The target is a DUF559 domain-containing protein from Herpetosiphon.

Target sequence, possibly a single domain: MDRLQIPYHLAQKIQAIAQTFRKVATPSEALLWEAIRGRKLDGRKFRRQHPIGSFIVDFICIEEMLIVEVDGAIHSDQYEADAERQALLECLGYRVLRLTADSVEHDLPNALAAIQGMWCI

Starting minibinder: SREEKIRKLIGLLREASQAVIDLIEAKGDPDDVESKVEILRMTFREFYDWLISEGLKELARFVQEEARKFLEEVKRKLQ

Predicted starting complex, target first:
């Protein structure tokens, strides 16, 4: 199916890379990253700000086919575009876990447990 | 024009390359550095291959040289 081989948009990928490689992590992203980097969460390798097709995802564990997105309070204005993005990622075989910035910043152990609940391996 | 768009993309890759070099110099997370270097290496290759397929050999050679410079600088900074 065409969705399993997302069309390659080289220009969009290059633009996304240039836009994101200098971005400073939000407080919630920095907190989560410190907890999971270096295989600290059950030995899984996470990468952050990783391109998939024309999208950049917040965090990815390729071995678990798991994407973790940390949504801020101001994310709600793009609901329809978010659903299309999530459908494409799921069509590629990735599961998407969405965490709120509040949960990461104020209840990190529970946010980590939610990620651990997604292990398939 | 298509050539102007290609030159813009080359400039963006140079900006991203410099961002990775700056990250290395700032002693950034080695996992972040590794991931971004890999992303750029693959993206430079994809861009080169596409330029070749379009018959744009001079631009492809320029992109290849930019990739070589970037990877050599990364190697030097990580030694």
């Amino acid at each position: 199916m065409d969705r399993l081989q997302i069309p390659y948009h080289l220009a969009q990928k290059i633009q996304a890379i240039a836009q994101t490689f200098r971005k400073v992590a939000t407080p919630s992203e920095a907190l989560l990253w410190e907890a999971i980097r270096g295989r600290k969460l059950d030995g899984r390798k996470f990468r952050r700000q990783h391109p998939i097709g024309s999208f950049i995802v917040d965090f990815i564990c390729i071995e678990e086919m798991l994407i973790v997105e940390v949504d801020g309070a101001i994310h709600s204005d793009q609901y329809e575009a978010d659903a299309e993005r999530q459908a494409l990622l799921e069509c590629l075989g990735y599961r998407v876990l969405r965490l709120t910035a509040d949960s990461v910043e104020h209840d990190l152990p529970n946010a980590l447990a939610a990620i651990q609940g997604m292990w398939c391996i | 024009s298509r050539e102007e768009k290609i030159r813009k993309l080359i400039g963006l890759l140079r900006e991203a390359s410099q961002a990775v070099i700056d990250l290395i110099e700032a002693k950034g997370d080695p996992d972040d550095v590794e991931s971004k270097v890999e992303i750029l290496r693959m993206t430079f290759r994809e861009f080169y291959d596409w330029l070749i397929s379009e018959g744009l050999k001079e631009l492809a050679r320029f992109v290849q040289e930019e990739a070589r410079k970037f990877l050599e600088e990364v190697k030097r900074k990580l030694q």

All structures and binding effects here are computed estimates that only experiments could confirm.

What happens when the binder's phenylalanine 47 is changed to leucine, tryptophan 50 to valine and lysine 77 to arginine? Both aromatic rings rest on the target's Leu10, Phe47 also meets its Ile14, and Lys77 lies off the interface. The combination is predicted to be advantageous and becomes the template, the design that subsequent mutations build on. Leu47 stays against target Leu10, Val50 reaches target Pro7, and Arg77 makes no lasting contact. Elsewhere, binder Lys36 gains a hydrogen bond to target Gln49 while nearing the like-charged Arg48. Smaller side chains may fit this end of helix 2 better, though no single mutation can take the credit.

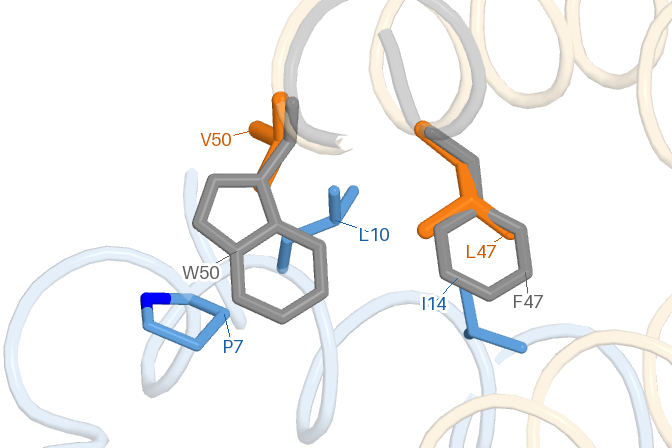
Tryptophan 50 to valine and phenylalanine 47 to leucine near target Pro7, Leu10 and Ile14, with old side chains gray, new ones orange and target residues blue. Here and below, any dashes link polar atoms that lie close in one sampled model; the description keeps to bonds found in a majority of the models.

How does the binder respond to changing leucine 13 to glutamate? This helix 1 leucine lies against the target's Ile14. The mutation is predicted to be severely damaging, and no reliable binding arrangement emerges. A carboxylate pressed against a hydrocarbon side chain would probably lose water without gaining a partner.

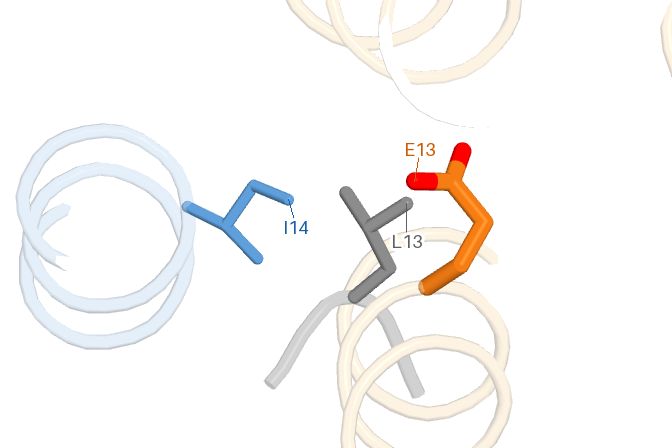
Leucine 13 to glutamate beside target Ile14.

What about leucine 12 to phenylalanine, leucine 13 to tryptophan and threonine 43 to phenylalanine? All three touch the target's Ile14, with Leu12 also meeting its Gln15 and Ala18, and Thr43 its Ile17. This candidate is predicted to destabilize the complex greatly. Both phenylalanines find hydrophobic contacts, but Trp13 does not, and the binder moves, parting its Asp29 from target Trp33. The combined bulk may be too much for the space around target Ile14.

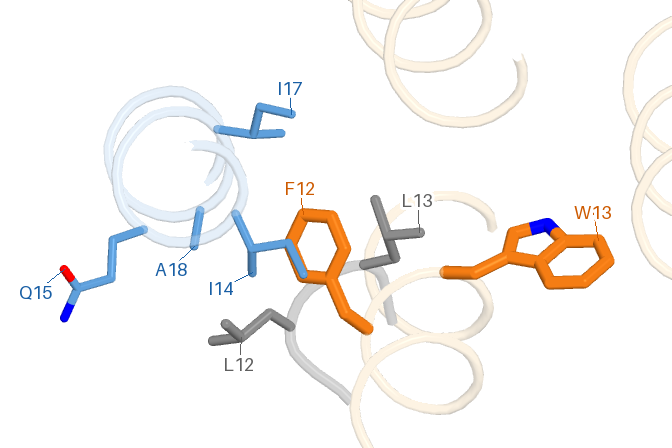
Leucine 12 to phenylalanine and leucine 13 to tryptophan, with target Ile14, Gln15, Ile17 and Ala18.

What follows from valine 33 to isoleucine, serine 35 to glutamine and arginine 77 back to lysine? Of these, only Ser35 touches the target, at Arg47. The set is predicted to be strongly deleterious. Gln35 keeps that contact and hydrogen-bonds to the backbone of target Arg48, while the other two stay out of contact and the binder settles differently. The contacts do not explain the loss, but they show that an added hydrogen bond is no guarantee of improvement.

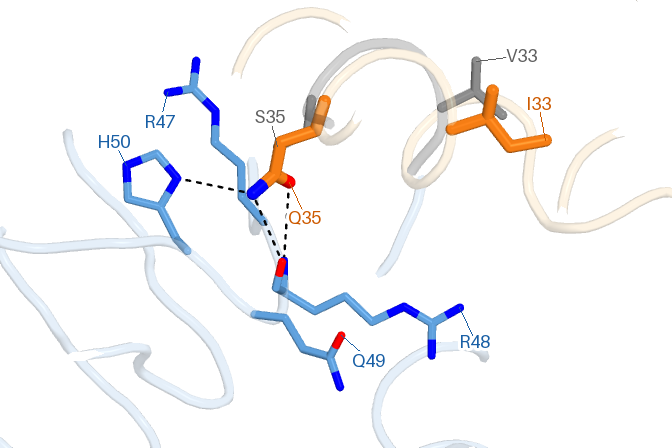
Serine 35 to glutamine and valine 33 to isoleucine, with target Arg47, Arg48, Gln49 and His50.

How does a candidate fare with lysine 36 to phenylalanine, valine 50 to phenylalanine and glutamate 54 to methionine? Lys36 leans on the target's Phe21 and hydrogen-bonds to its Gln49, close to its Arg48. Val50 touches target Pro7, and Glu54 has no regular partner. The result is predicted to be highly damaging. Phe36 still meets target Phe21 and Gln49, Phe50 keeps Pro7, and Met54 adds no contact. Losing the hydrogen bond may cost more than removing the nearby positive charge gains, although the other mutations could contribute.

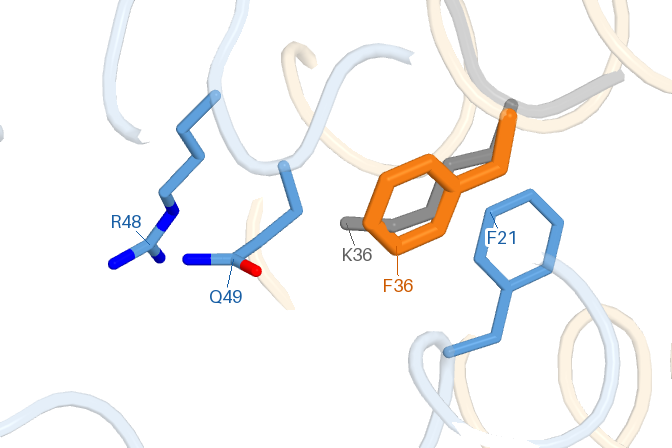
Lysine 36 to phenylalanine among target Phe21, Arg48 and Gln49.

What does aspartate 31 to threonine do? Near the start of helix 2, Asp31 hydrogen-bonds to the backbone of the target's Gly38. The change is predicted to destabilize the complex sharply, leaving the binder's placement uncertain. Threonine's hydroxyl may be a poor substitute for a carboxylate in that bond.

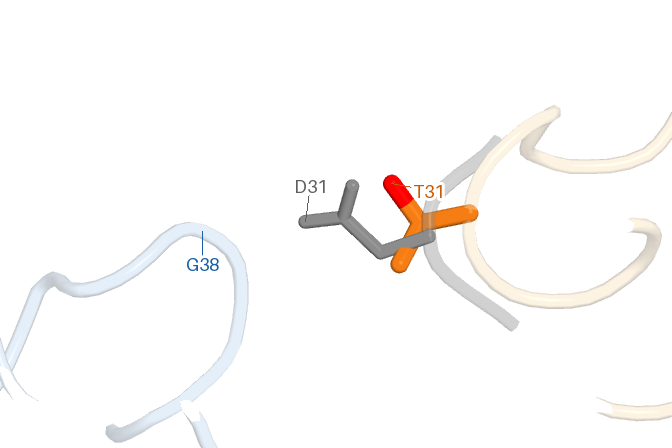
Aspartate 31 to threonine, overlaid on the template's pose near target Gly38.

And aspartate 31 to valine, at the same link to the backbone of target Gly38? This is predicted to be very deleterious too, again without a dependable bound structure. Both replacements remove a negative charge near a basic stretch of the target, and both branch close to the backbone, which helices tend to disfavor. Either feature could be responsible.

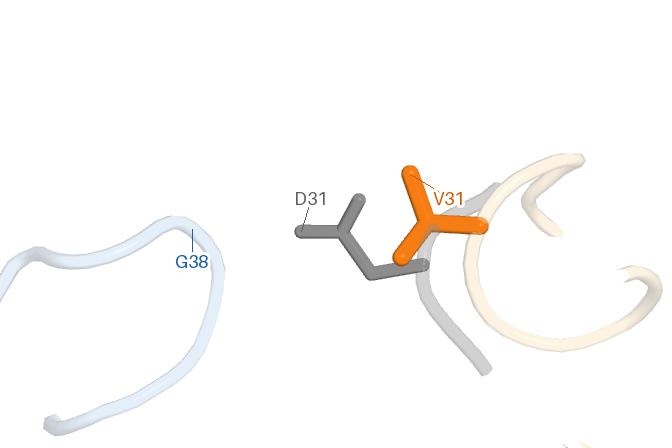
Aspartate 31 to valine, overlaid on the template's pose near target Gly38.

What comes of leucine 12 to phenylalanine, glutamate 15 to glycine and lysine 36 to arginine? Leu12 touches the target's Ile14, Gln15 and Ala18, Glu15 has a backbone hydrogen bond with its Arg22, and Lys36 engages its Phe21 and Gln49. Together they are predicted to be severely damaging, and no convincing complex forms. Glycine may loosen helix 1, but its effect cannot be separated from the others.

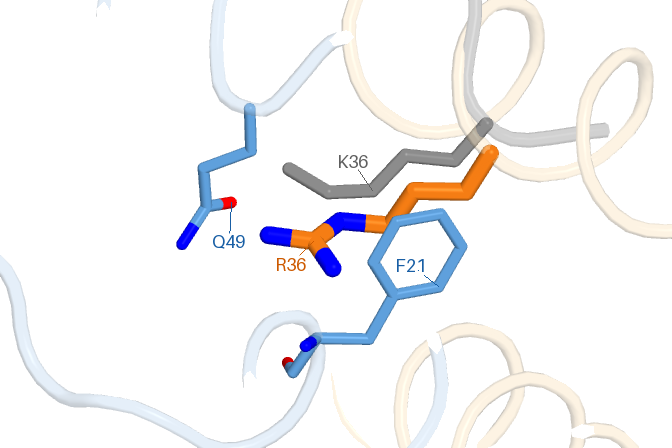
Lysine 36 to arginine, overlaid on the template's pose near target Phe21 and Gln49.

What is the effect of lysine 5 to alanine, lysine 36 to leucine and isoleucine 39 to leucine? Lys5 grazes the target's Leu4, Lys36 bridges its Phe21 and Gln49, and Ile39 nestles among its Ile17, Phe21, His50 and Pro51. The candidate is predicted to destabilize the complex markedly. Ala5 loses touch, Leu36 retains only target Phe21, and Leu39 only Ile17 and Pro51. Binder Leu40 also leaves target Phe21. Thinner packing around that ring and the missing hydrogen bond are plausible causes.

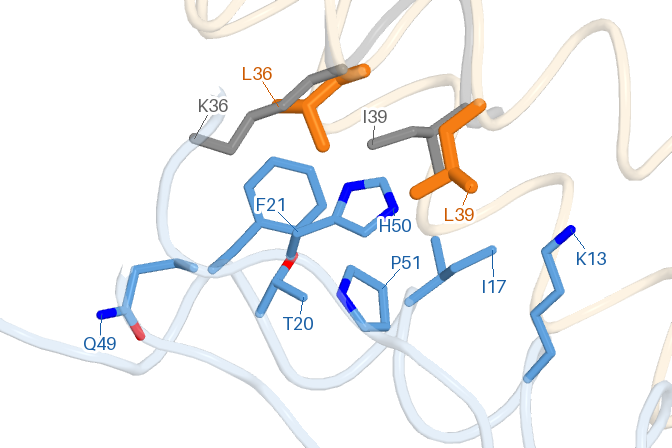
Isoleucine 39 to leucine and lysine 36 to leucine, with target residues including Ile17, Phe21, Gln49, His50 and Pro51.

What does serine 35 to aspartate do? This helix 2 serine sits against the target's Arg47. The mutation is predicted to be beneficial, and the candidate becomes the new template. Asp35 keeps the contact and forms salt bridges with target Lys45 and Arg47. A short acidic side chain appears to complement this positive patch in a way that neutral serine and glutamine cannot.

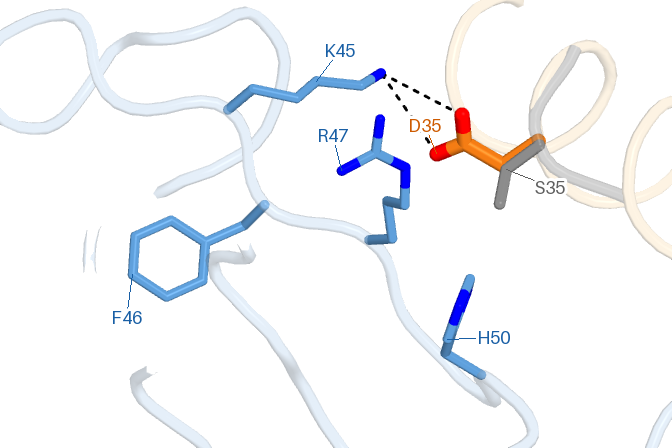
Serine 35 to aspartate, with target Lys45, Phe46, Arg47 and His50.

How does alanine 19 to glutamate play out? This helix 1 alanine lies against the target's Phe21 and Arg22. The swap is predicted to be highly deleterious, with no trustworthy docked arrangement. Although an arginine is nearby, the space beside the target's ring probably suits only a small side chain.

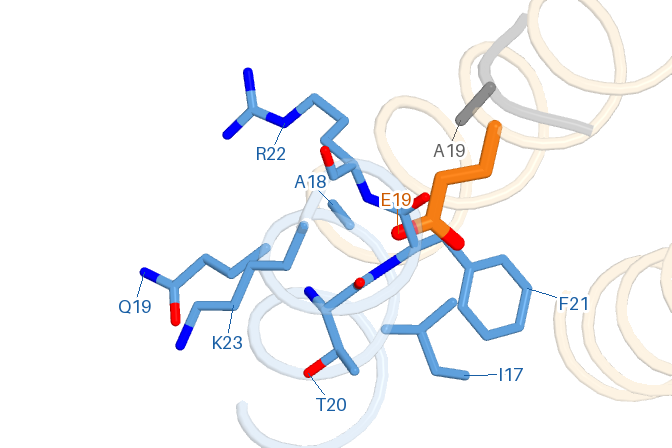
Alanine 19 to glutamate, overlaid on the template's pose beside target residues Ile17 through Lys23.

What about alanine 16 to glutamine? One helical turn earlier, Ala16 faces the target's Ala18. This is predicted to destabilize the complex severely, and the binder finds no well-defined position. Facing alanines imply a close, nonpolar fit that a long polar side chain would likely disrupt.

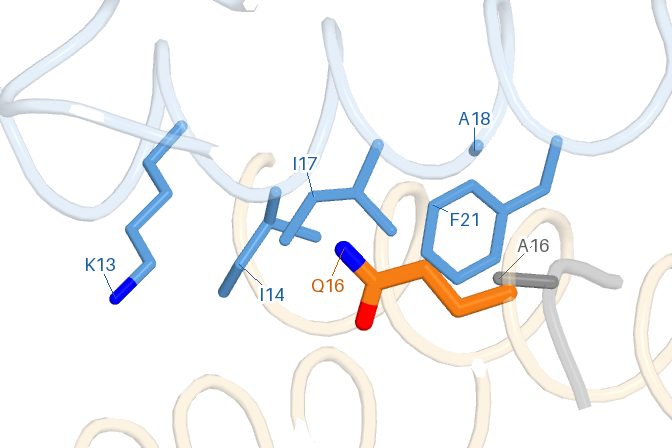
Alanine 16 to glutamine, overlaid on the template's pose near target Ile14, Ile17, Ala18 and Phe21.

What happens with alanine 19 to valine, isoleucine 39 to methionine and glutamate 46 to phenylalanine? Ala19 meets the target's Phe21 and Arg22, Ile39 its Ile17, Phe21, His50 and Pro51, and Glu46 touches its Leu10 while pairing with its Lys13. The trio is predicted to be strongly damaging. Val19 loses target Arg22, Met39 loses His50, and Phe46 gives up the salt bridge, although binder Ala16 now reaches target Phe21. The larger hydrophobic groups may simply fit less well, with the blame hard to divide.

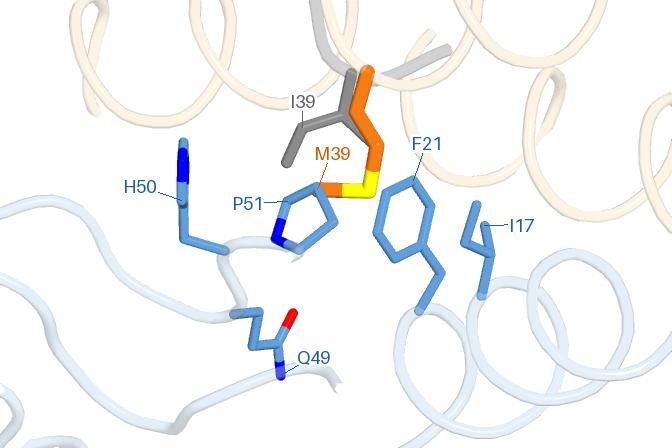
Isoleucine 39 to methionine, with target Ile17, Phe21, Gln49, His50 and Pro51.

Where does lysine 8 to phenylalanine lead? Lys8, in helix 1, has no persistent contact with the target. The mutation is predicted to be deleterious, though less so than the preceding one. Phe8 only brushes target Gln15, and the salt bridge to target Arg22 passes from binder Glu15 to Asp22. A largely exposed ring probably offers little in exchange for a soluble lysine.

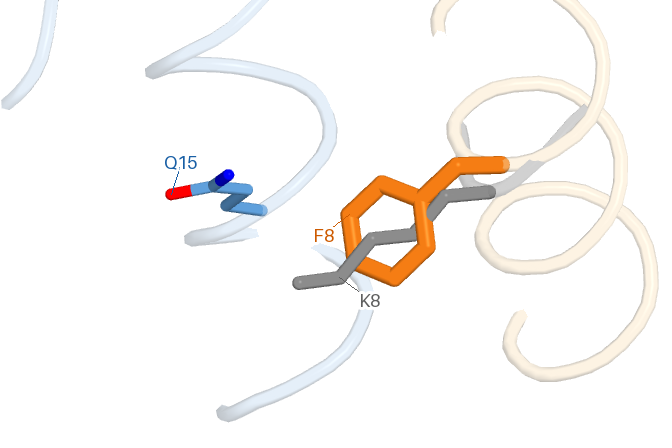
Lysine 8 to phenylalanine near target Gln15.

How do lysine 36 to aspartate, threonine 43 to tryptophan and leucine 56 to tyrosine work together? Lys36 contacts the target's Phe21 and Gln49 near its Arg48, Thr43 touches its Ile14 and Ile17, and Leu56 is in a loop off the interface. They are predicted to destabilize the complex greatly, and no credible binding mode remains. Aspartate lacks lysine's reach and tryptophan may crowd the isoleucines, but neither is tested alone.

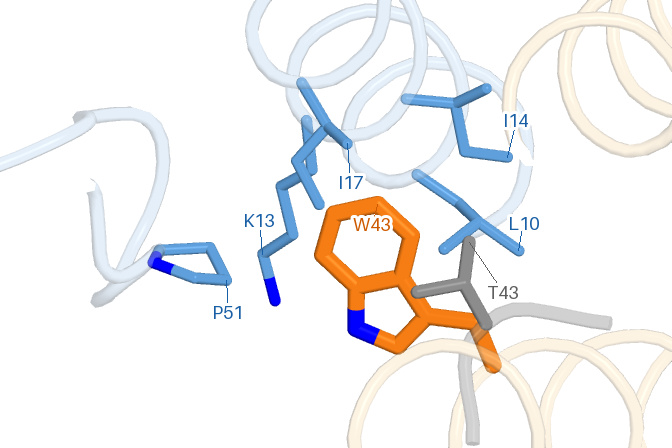
Threonine 43 to tryptophan, with target Leu10, Lys13, Ile14, Ile17 and Pro51.

What does alanine 16 to serine do to the contact with the target's Ala18? It is predicted to be severely damaging, with the bound structure left unresolved. Serine adds only a hydroxyl, so size alone is unlikely to explain both this and the glutamine result. The site seems to disfavor polar groups.

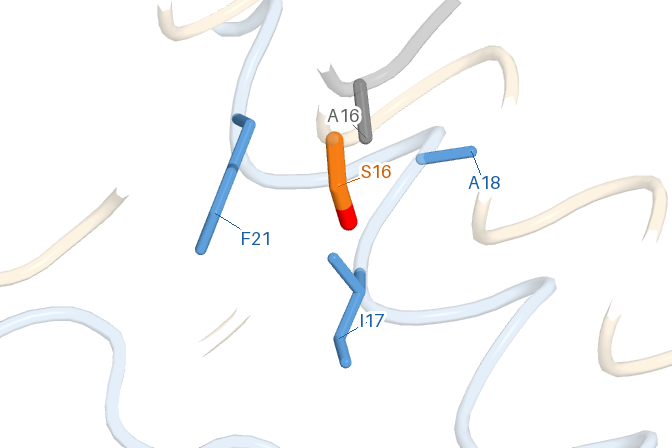
Alanine 16 to serine, overlaid on the template's pose near target Ile17, Ala18 and Phe21.

What results from isoleucine 6 to tyrosine, glutamate 46 to aspartate and leucine 47 to lysine? Binder Ile6 touches the target's own Ile6, Glu46 engages target Leu10 and Lys13, and Leu47 skims target Ile6, Leu10 and Ile14. The candidate is predicted to be highly deleterious. Tyr6 loses contact, Asp46 forms no salt bridge, and Lys47 lies against target Leu10 and Ile14. The binder also slides, costing its Leu9 and Leu12 some packing. A charge on this hydrophobic patch may be part of the problem.

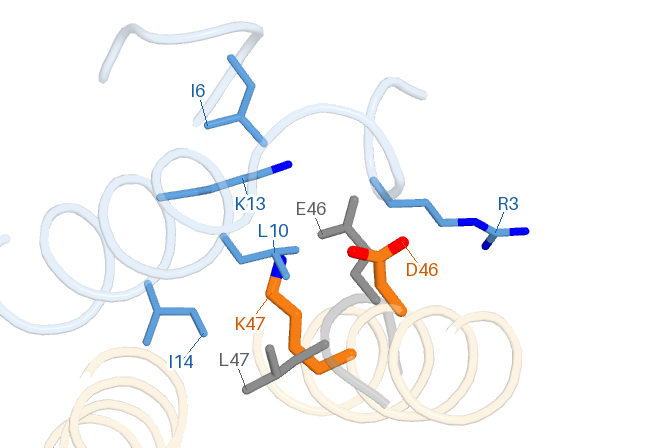
Leucine 47 to lysine and glutamate 46 to aspartate, with target Arg3, Ile6, Leu10, Lys13 and Ile14.

What about leucine 12 to tyrosine, glutamate 46 to valine and leucine 51 to alanine? Leu12 lies on the target's Ile14, Gln15 and Ala18, Glu46 meets its Leu10 and Lys13, and Leu51 grazes its Ile6. These mutations are predicted to be neutral overall and are not carried forward. Tyr12 preserves leucine's contacts, Val46 keeps only target Leu10, and Ala51 loses touch. Binder Glu54 gains a hydrogen bond to the backbone of target Gln5, while binder Ile39 and Thr43 leave target Ile17. Gains and losses may cancel, and evidently a ring at position 12 and loss of the Lys13 salt bridge can be accommodated in this combination.

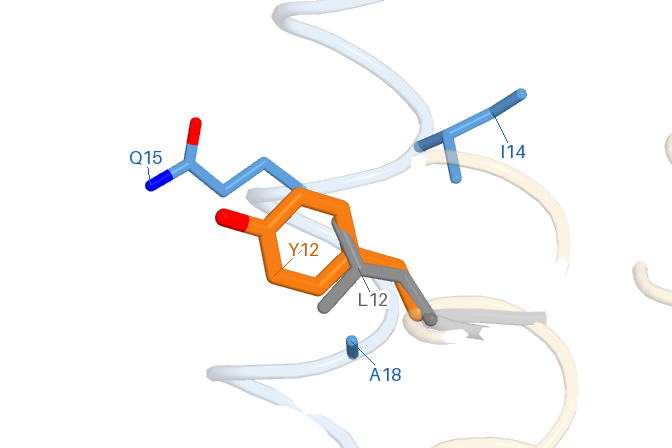
Leucine 12 to tyrosine, with target Ile14, Gln15 and Ala18.

How does the binder take aspartate 29 to leucine? From the loop before helix 2, Asp29 rests against the target's Trp33 and Arg37, hydrogen-bonding to the first and forming a salt bridge with the second. The mutation is predicted to destabilize the complex strongly. Leu29 merely touches target Arg37, suggesting that the carboxylate's polar bonds are what anchor this loop.

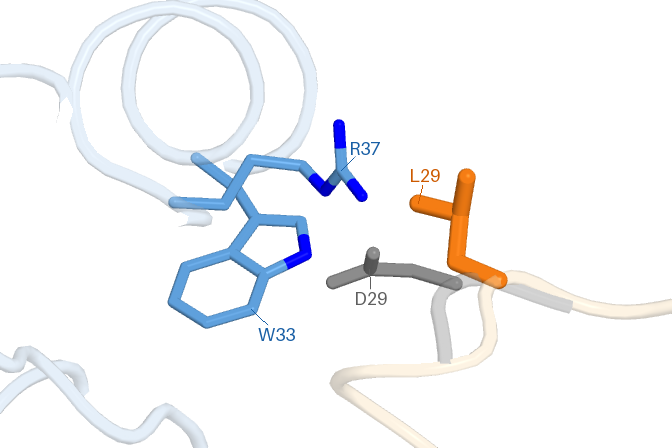
Aspartate 29 to leucine, with target Trp33 and Arg37.

The best design overall carries serine 35 to aspartate, phenylalanine 47 to leucine, tryptophan 50 to valine and lysine 77 to arginine. It is predicted to be far more advantageous than the starting binder, with a confidently modelled interface.

Final sequence: SREEKIRKLIGLLREASQAVIDLIEAKGDPDDVEDKVEILRMTFRELYDVLISEGLKELARFVQEEARKFLEEVKRRLQ

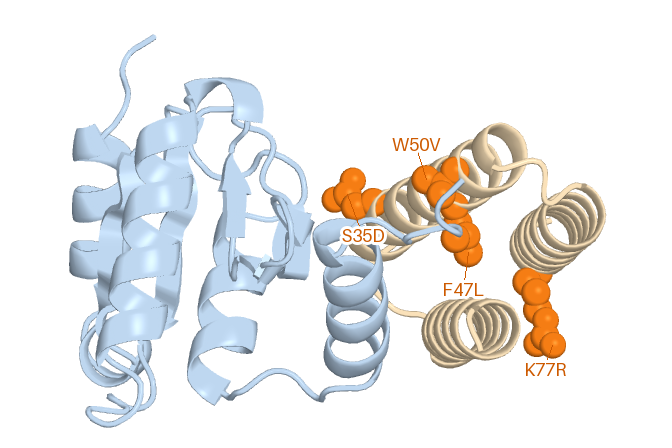
The final complex, with the target pale blue, the binder pale orange and side chains that differ from the start as orange spheres.

The predictions favor a close nonpolar fit along the target helix bearing Leu10, Ile14, Ile17, Ala18 and Phe21. On the binder, that means a hydrophobic residue at 13, alanines at 16 and 19, and support from Leu9, Leu12, Val20, Ile39, Leu40 and Thr43. Leu47 and Val50 are favored as part of a set, while positions 12 and 46 show some latitude.

Beside that helix, the target's basic surface favors binder aspartates: Asp29 for Trp33 and Arg37, Asp32 for Arg48, and Asp35 for Lys45 and Arg47. Binder Asp31 also seems worth keeping, although it has no steady contact in the final model. So does Lys36, which spans target Phe21 and Gln49, though it is only ever replaced alongside other mutations. The predictions discourage polar or charged side chains at binder positions 13, 16 and 19, several bulky rings around target Ile14, and uncharged replacements for Asp29 or Asp31.